The starting design was a nanobody modelled against the twitching motility response regulator PilH from Breoghania.

Target sequence: MATALIVDDDPDWLTLIEIVLGKEGMGTMKCTEGRGAFDVARMEHPDLIILDVFMPGVDGFQLLWQLQNTPETKEIPIVMVSSRDSVMDVSWGERLGAFTYISKNAPFKELAPLLAEAASAALSAAAQDRMSDAG

Starting nanobody, numbered sequentially rather than by an antibody scheme: EVQLVESGGGLVQPGGSLRLSCTASGMIGDFDMMGWYRQAPGNQRELAATIGSDGVTNYADSVKGRFTISRDKNTVYLQMNSLKPEDTAVYYCHLREREEPFSIHFYWGQGTQVTVSS

Modelled complex:
Amino acid sequence: MATALIVDDDPDWLTLIEIVLGKEGMGTMKCTEGRGAFDVARMEHPDLIILDVFMPGVDGFQLLWQLQNTPETKEIPIVMVSSRDSVMDVSWGERLGAFTYISKNAPFKELAPLLAEAASAALSAAAQDRMSDAG
Amino acid sequence: EVQLVESGGGLVQPGGSLRLSCTASGMIGDFDMMGWYRQAPGNQRELAATIGSDGVTNYADSVKGRFTISRDKNTVYLQMNSLKPEDTAVYYCHLREREEPFSIHFYWGQGTQVTVSS
């Protein structure tokens, strides 16, 4: 069973994302604070990270960079889910290595299927990379 | 909302002792594991000692025989004896809360400075 780490300071968003991923058959791990989320990712090795940008005390883009530049975590696909959705924000997330970037500014009914598809695609892409290395 | 209240840090001479405590309140799920991780300047946060809901303890090799973790309900205690300068770090209370079989929530305390004078 695949597991996702959800990092978001909003407990309502943690719950909503957990519901979407649970319907996809995933287990979830949750952090309400960006501080220490890197350590949880390093310790627990989730199959996927769902990451908010806008968190008190922690810049989600800095956390994304840290995860992508640490050997223990660099292979974990990261889906950004954030209210920061300017063209520049999305471009930066992608350049820093986010698998995809989903805006919170759409209604949740529209966001939920996008998140489910992104999570599935991220897990599939990571699995393909591992199989190529094994071959 | 879970809150972790830490106490017990401070400055101590080599060979001395300190006792840390951490109390978890506001859990909606079940206790799974609780304990302490520590972070020295320039290092990653690393295990010091943890205790599980089944009472099983886990210690870093560097603290075995000197540190003892124990639990009373939602409070954990870390007795630190024979302290060395290399034990100097910020000690973070850590809680692993199981809300459902496949849903786990992680929490960290604000951190407690322990300084062993050199």

Its CDR3 loop lay along a target strand, pairing backbone to backbone with T28 and K30. Beside it, framework residues Y37, Q44, R45 and W108 met the target helix bearing D39, V40, R42 and M43. All structures were predicted, and every effect on binding was a computed judgement of the modelled interface, not a measurement.

The first candidate changed the binder's I to V at position 104 and F to V at position 106. Both original residues paired with the target strand, and F106 also rested against M29, V40 and E44. The combination was predicted to be tolerated, without gain, and was not kept. The backbone bonds survived, and V104 picked up M29 while V106 lost the ring's packing, so the effects may have offset each other.

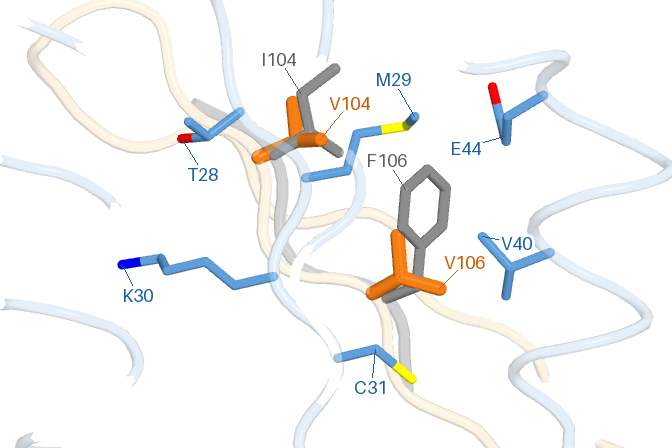
Binder positions 104 (I to V) and 106 (F to V) are shown near target T28, M29, K30 and V40, with old side chains gray, new ones orange and target residues blue. These views use one predicted model apiece and draw its polar contacts as dashes; the text follows the consensus of the predictions, so the two can differ.

Next came F to V at position 102, where the binder's ring touched target M1 and its backbone bonded to T28. This candidate underperformed the starting design in silico. Valine lost both interactions and only grazed T28, possibly loosening that end of the paired strands.

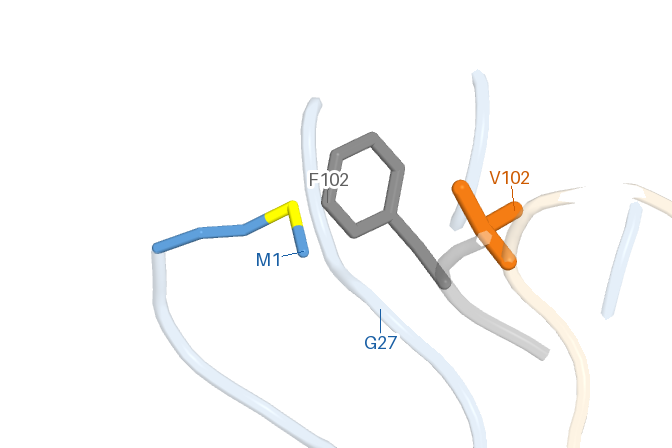
F to V at position 102 is shown beside target M1 and G27.

Another candidate replaced the same M1-facing ring, with F to Y at position 102. It was predicted to be neutral and was set aside. Tyrosine merely brushed target G27 and T28, giving up the same interactions as valine, so those losses alone could not explain valine's result.

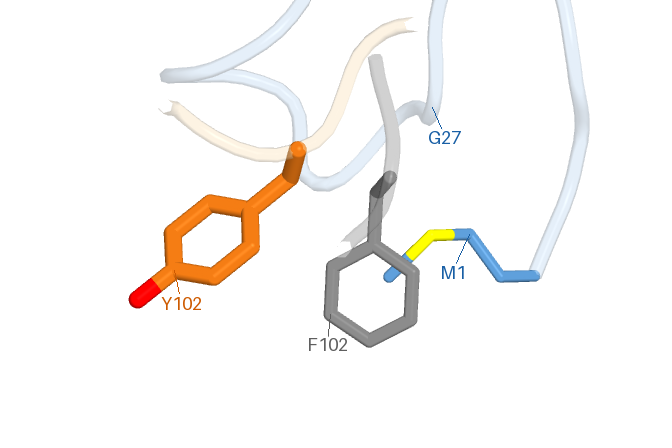
Target M1 and G27 appear alongside F to Y at position 102.

F to L at position 102 exchanged the ring against M1 for an aliphatic side chain. The substitution was predicted to be tolerated, leaving the starting design in place. Leucine preserved both the M1 contact and the T28 backbone bond, suggesting that neither required an aromatic residue.

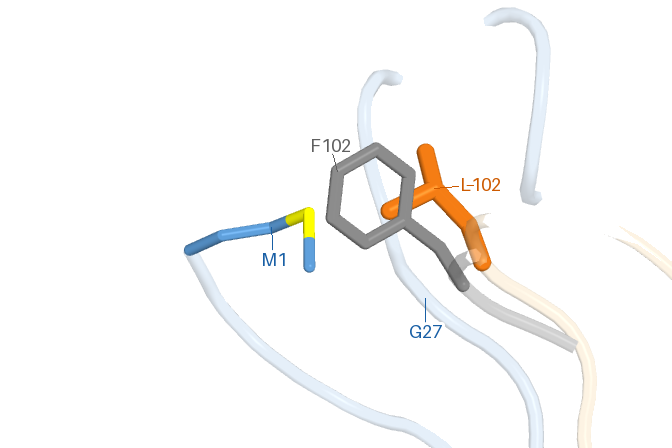
F to L at position 102 is drawn with target M1 and G27.

The binder's histidine lying against target K30 and T32 was then changed, H to Y at position 105. This candidate outperformed the start in silico and became the best design so far. Tyrosine kept both contacts and added a hydrogen bond to K30, although binder E99 lost its salt bridge to K30 and F102 its backbone bond to T28. The larger ring may have covered the strand better, and E99 also no longer sat near the like-charged target E18.

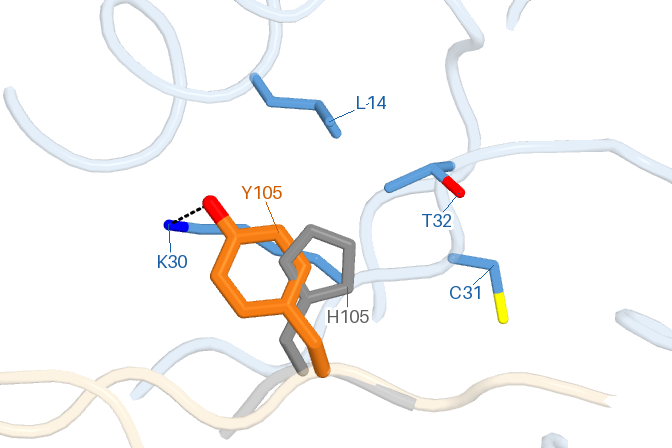
H to Y at position 105 is shown among target L14, K30, C31 and T32.

On that background, F to D at position 106 replaced the ring nestled against target M29, V40 and E44. It was predicted to be severely damaging, and the nanobody could not be placed reliably. A carboxylate would plausibly be costly to bury beside two hydrophobic residues and another acid.

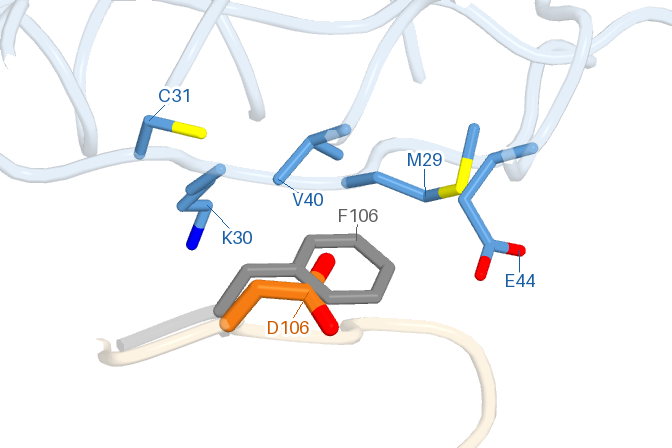
F to D at position 106 is overlaid on the earlier pose, near target M29, V40 and E44.

The following candidate combined D to G at position 30, a CDR1 site with no stable target contact, and F to V at position 106, again removing the ring from M29, V40 and E44. The pair was predicted to be advantageous, and both were carried forward. Binder G30 stayed out of contact, while V106 touched V40 and retained its backbone bond to target K30. Nearby, F102 regained its hold on M1 and T28, and Y105 lost its hydrogen bond. The loop may have settled differently, but neither substitution could be credited alone.

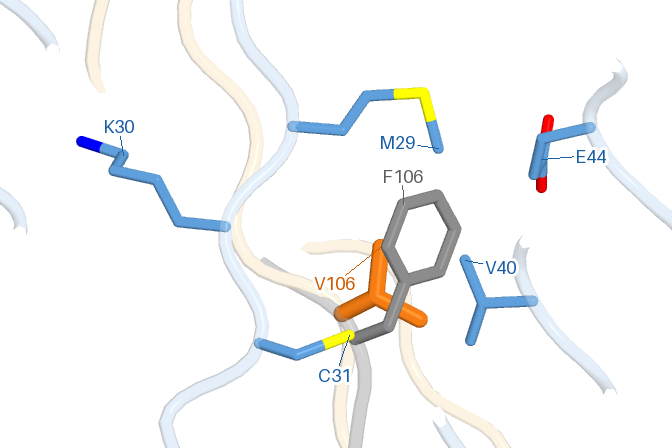
F to V at position 106 appears with target M29, K30, V40 and E44.

F to T at position 102 then came with V to Q at position 106. The outgoing phenylalanine contacted target M1 and T28, and the valine K30 and V40. In silico, the candidate greatly underperformed the best design so far and yielded no trustworthy pose. A polar amide beside V40 was a plausible cause, though the two effects were not separated.

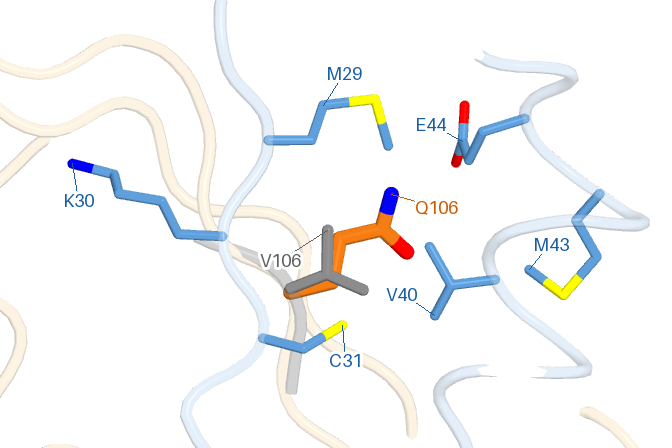
V to Q at position 106 is laid onto the earlier pose beside target M29, V40, M43 and E44.

Another pairing was H to R at position 94 and V to Y at position 106, where the binder had leaned on target M43 and V40, respectively. Together they were predicted to be highly damaging. No dependable arrangement emerged, so crowding of the helix by two larger side chains remained only a possible explanation.

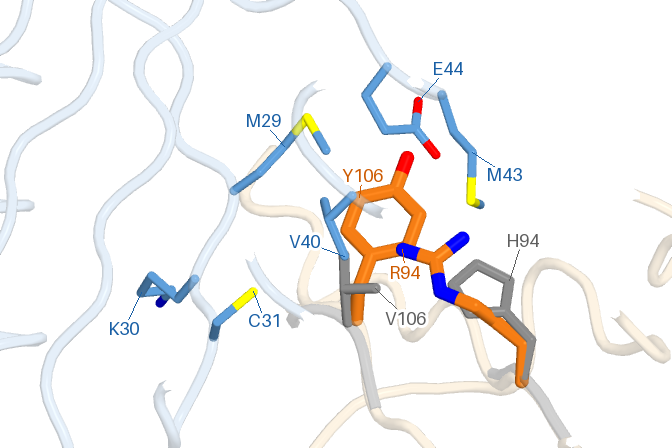
H to R at position 94 and V to Y at position 106 are superimposed on the earlier pose near target V40, M43 and E44.

R to Q at position 96 and I to W at position 104 altered a residue salt-bridged to target E44 and one backbone-bonded to T28 and K30. The candidate was predicted to be tolerated but no better, and was not adopted. Glutamine hydrogen-bonded to E44, and tryptophan maintained the strand pairing, probably because those bonds depended little on the side chain.

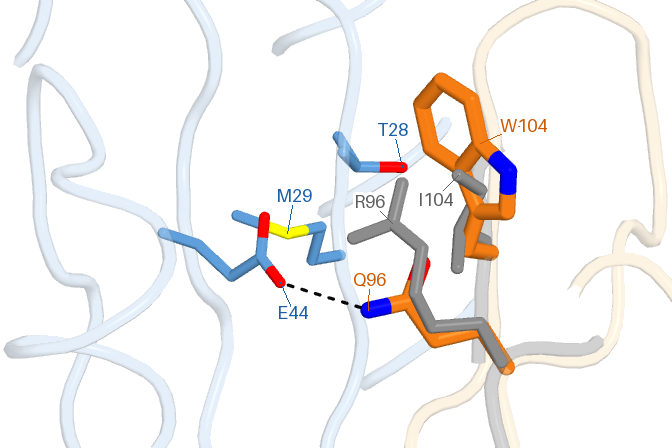
R to Q at position 96 and I to W at position 104 are shown with target T28, M29 and E44.

Y to P at position 107 changed a binder residue that only skimmed target T32. This candidate underperformed by a wide margin in silico, with no reliable placement. Proline restricts the backbone and lacks an amide hydrogen, so it may have distorted CDR3 next to the paired segment.

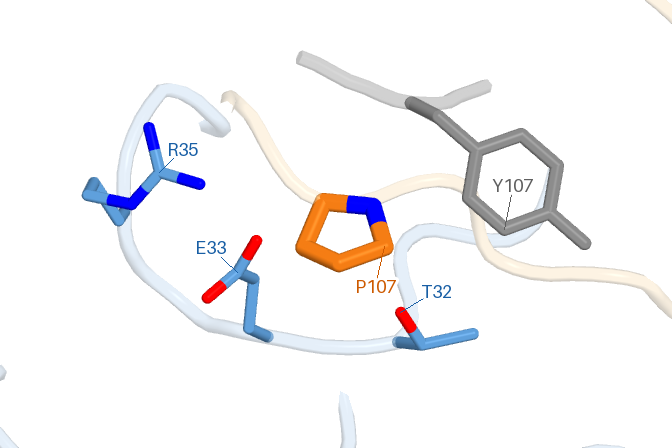
Y to P at position 107 is overlaid on the earlier pose by target T32, E33 and R35.

The next candidate joined F to T at position 102 with I to V at position 104. Both old residues bonded to the target strand's backbone, and F102 also touched M1. The combination outperformed the best design so far in silico and replaced it. Those contacts all persisted, and V104 added packing against M29. Threonine and valine both suit extended strands, which may have helped, although valine alone at 102 had fared poorly and neither substitution was isolated here.

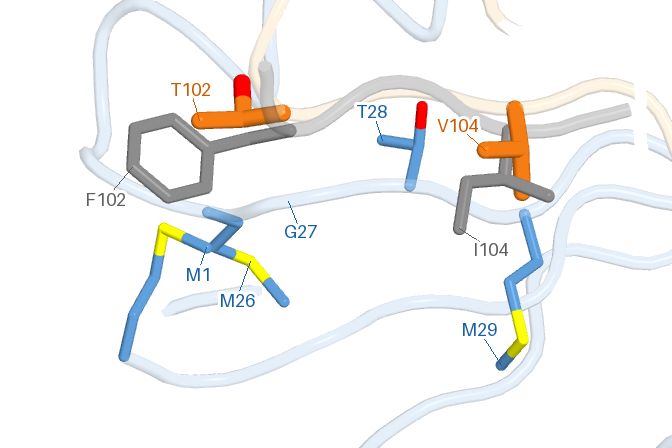
F to T at position 102 and I to V at position 104 are drawn along target M1, T28 and M29.

In CDR1, G to F at position 29 added bulk where the binder made no lasting target contact. It was predicted to be damaging. Phenylalanine made no lasting contact either, so the interface offered no explanation; the loop may have needed glycine's flexibility.

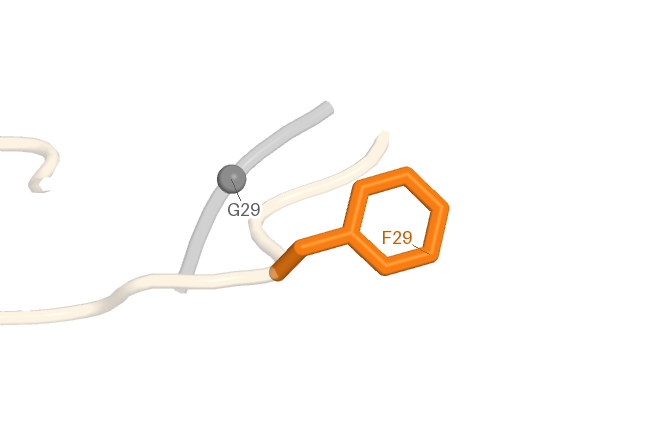
G to F at position 29 is shown with the old binder laid onto the new pose and no target residue close enough to draw.

E to K at position 100 reversed a binder charge at the fringe of target E18. The substitution was predicted to be advantageous and was retained. Lysine lay against E18 and formed a salt bridge with it, so charge complementarity was the likely reason.

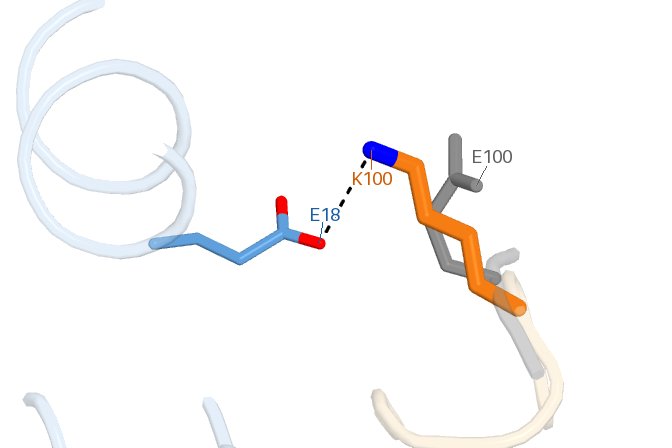
E to K at position 100 appears opposite target E18.

With Y to N at position 107, a small polar side chain replaced the ring that lightly touched target T32. The candidate underperformed sharply in silico. Asparagine touched T32 just as lightly, leaving the drop unexplained by contacts. Taken with the proline result, this suggested that tyrosine supported the binder's own loop structure.

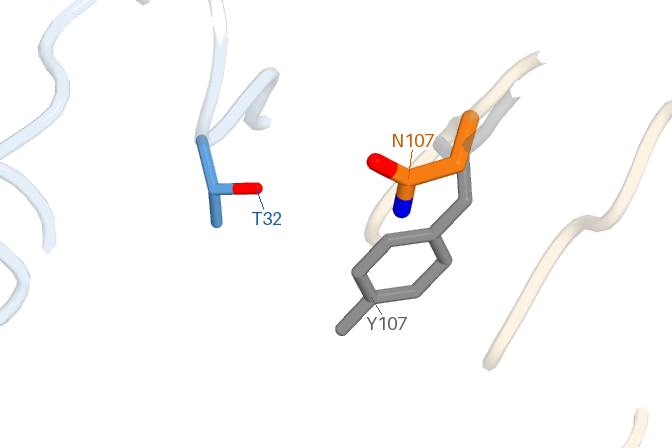
Y to N at position 107 is shown next to target T32.

S to R at position 103 enlarged a binder residue that sat against target E18 and hydrogen-bonded to E18, T28 and K30. It was predicted to be strongly damaging, and no credible pose was found. Arginine was probably too long for serine's niche and would have brought positive charge close to K30.

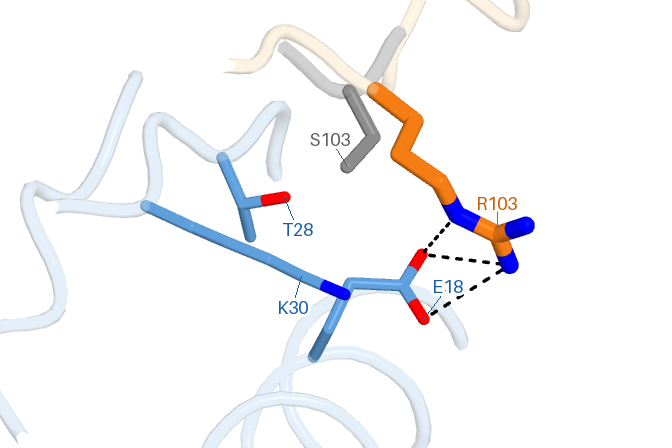
S to R at position 103 is placed on the earlier pose among target E18, T28 and K30.

The best design overall carried D to G at position 30, E to K at 100, F to T at 102, I to V at 104, H to Y at 105 and F to V at 106. It far outperformed the start in silico, with a confidently predicted interface.

Final sequence: EVQLVESGGGLVQPGGSLRLSCTASGMIGGFDMMGWYRQAPGNQRELAATIGSDGVTNYADSVKGRFTISRDKNTVYLQMNSLKPEDTAVYYCHLREREKPTSVYVYWGQGTQVTVSS

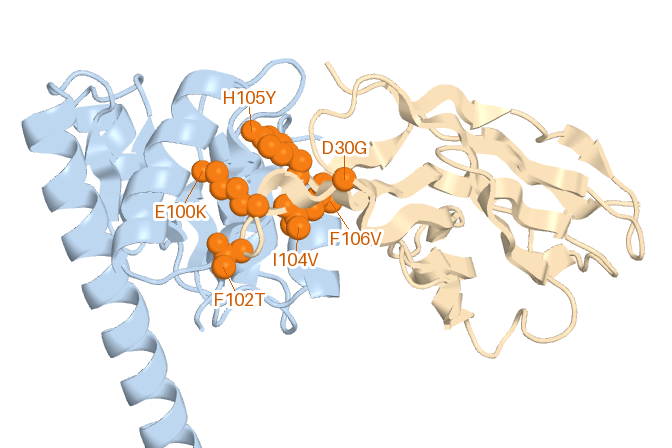
The whole final complex is shown with the target pale blue, the binder pale orange and side chains that differ from the start as orange spheres.

For this target, the predictions favored a binder whose positions 102, 104 and 106 paired with the backbone of target T28 and K30. Threonine, valine and valine served well together there, with 104 accepting varied hydrophobic bulk and 106 faring best when nonpolar. They also favored a small hydrogen-bonding residue at 103, tyrosine at 105 over target K30 and T32, and a positive charge at 100 facing E18. On the target helix, binder Y37, H94 and W108 covered M43, while R45, E46 and R96 met the opposite charges of D39, R42 and E44, although the framework contacts were never varied. The predictions argued against an acid at 106 and arginine at 103 and, less certainly, against glutamine or tyrosine at 106 and arginine at 94. They also favored keeping binder G29 and Y107, despite how little either touched the target.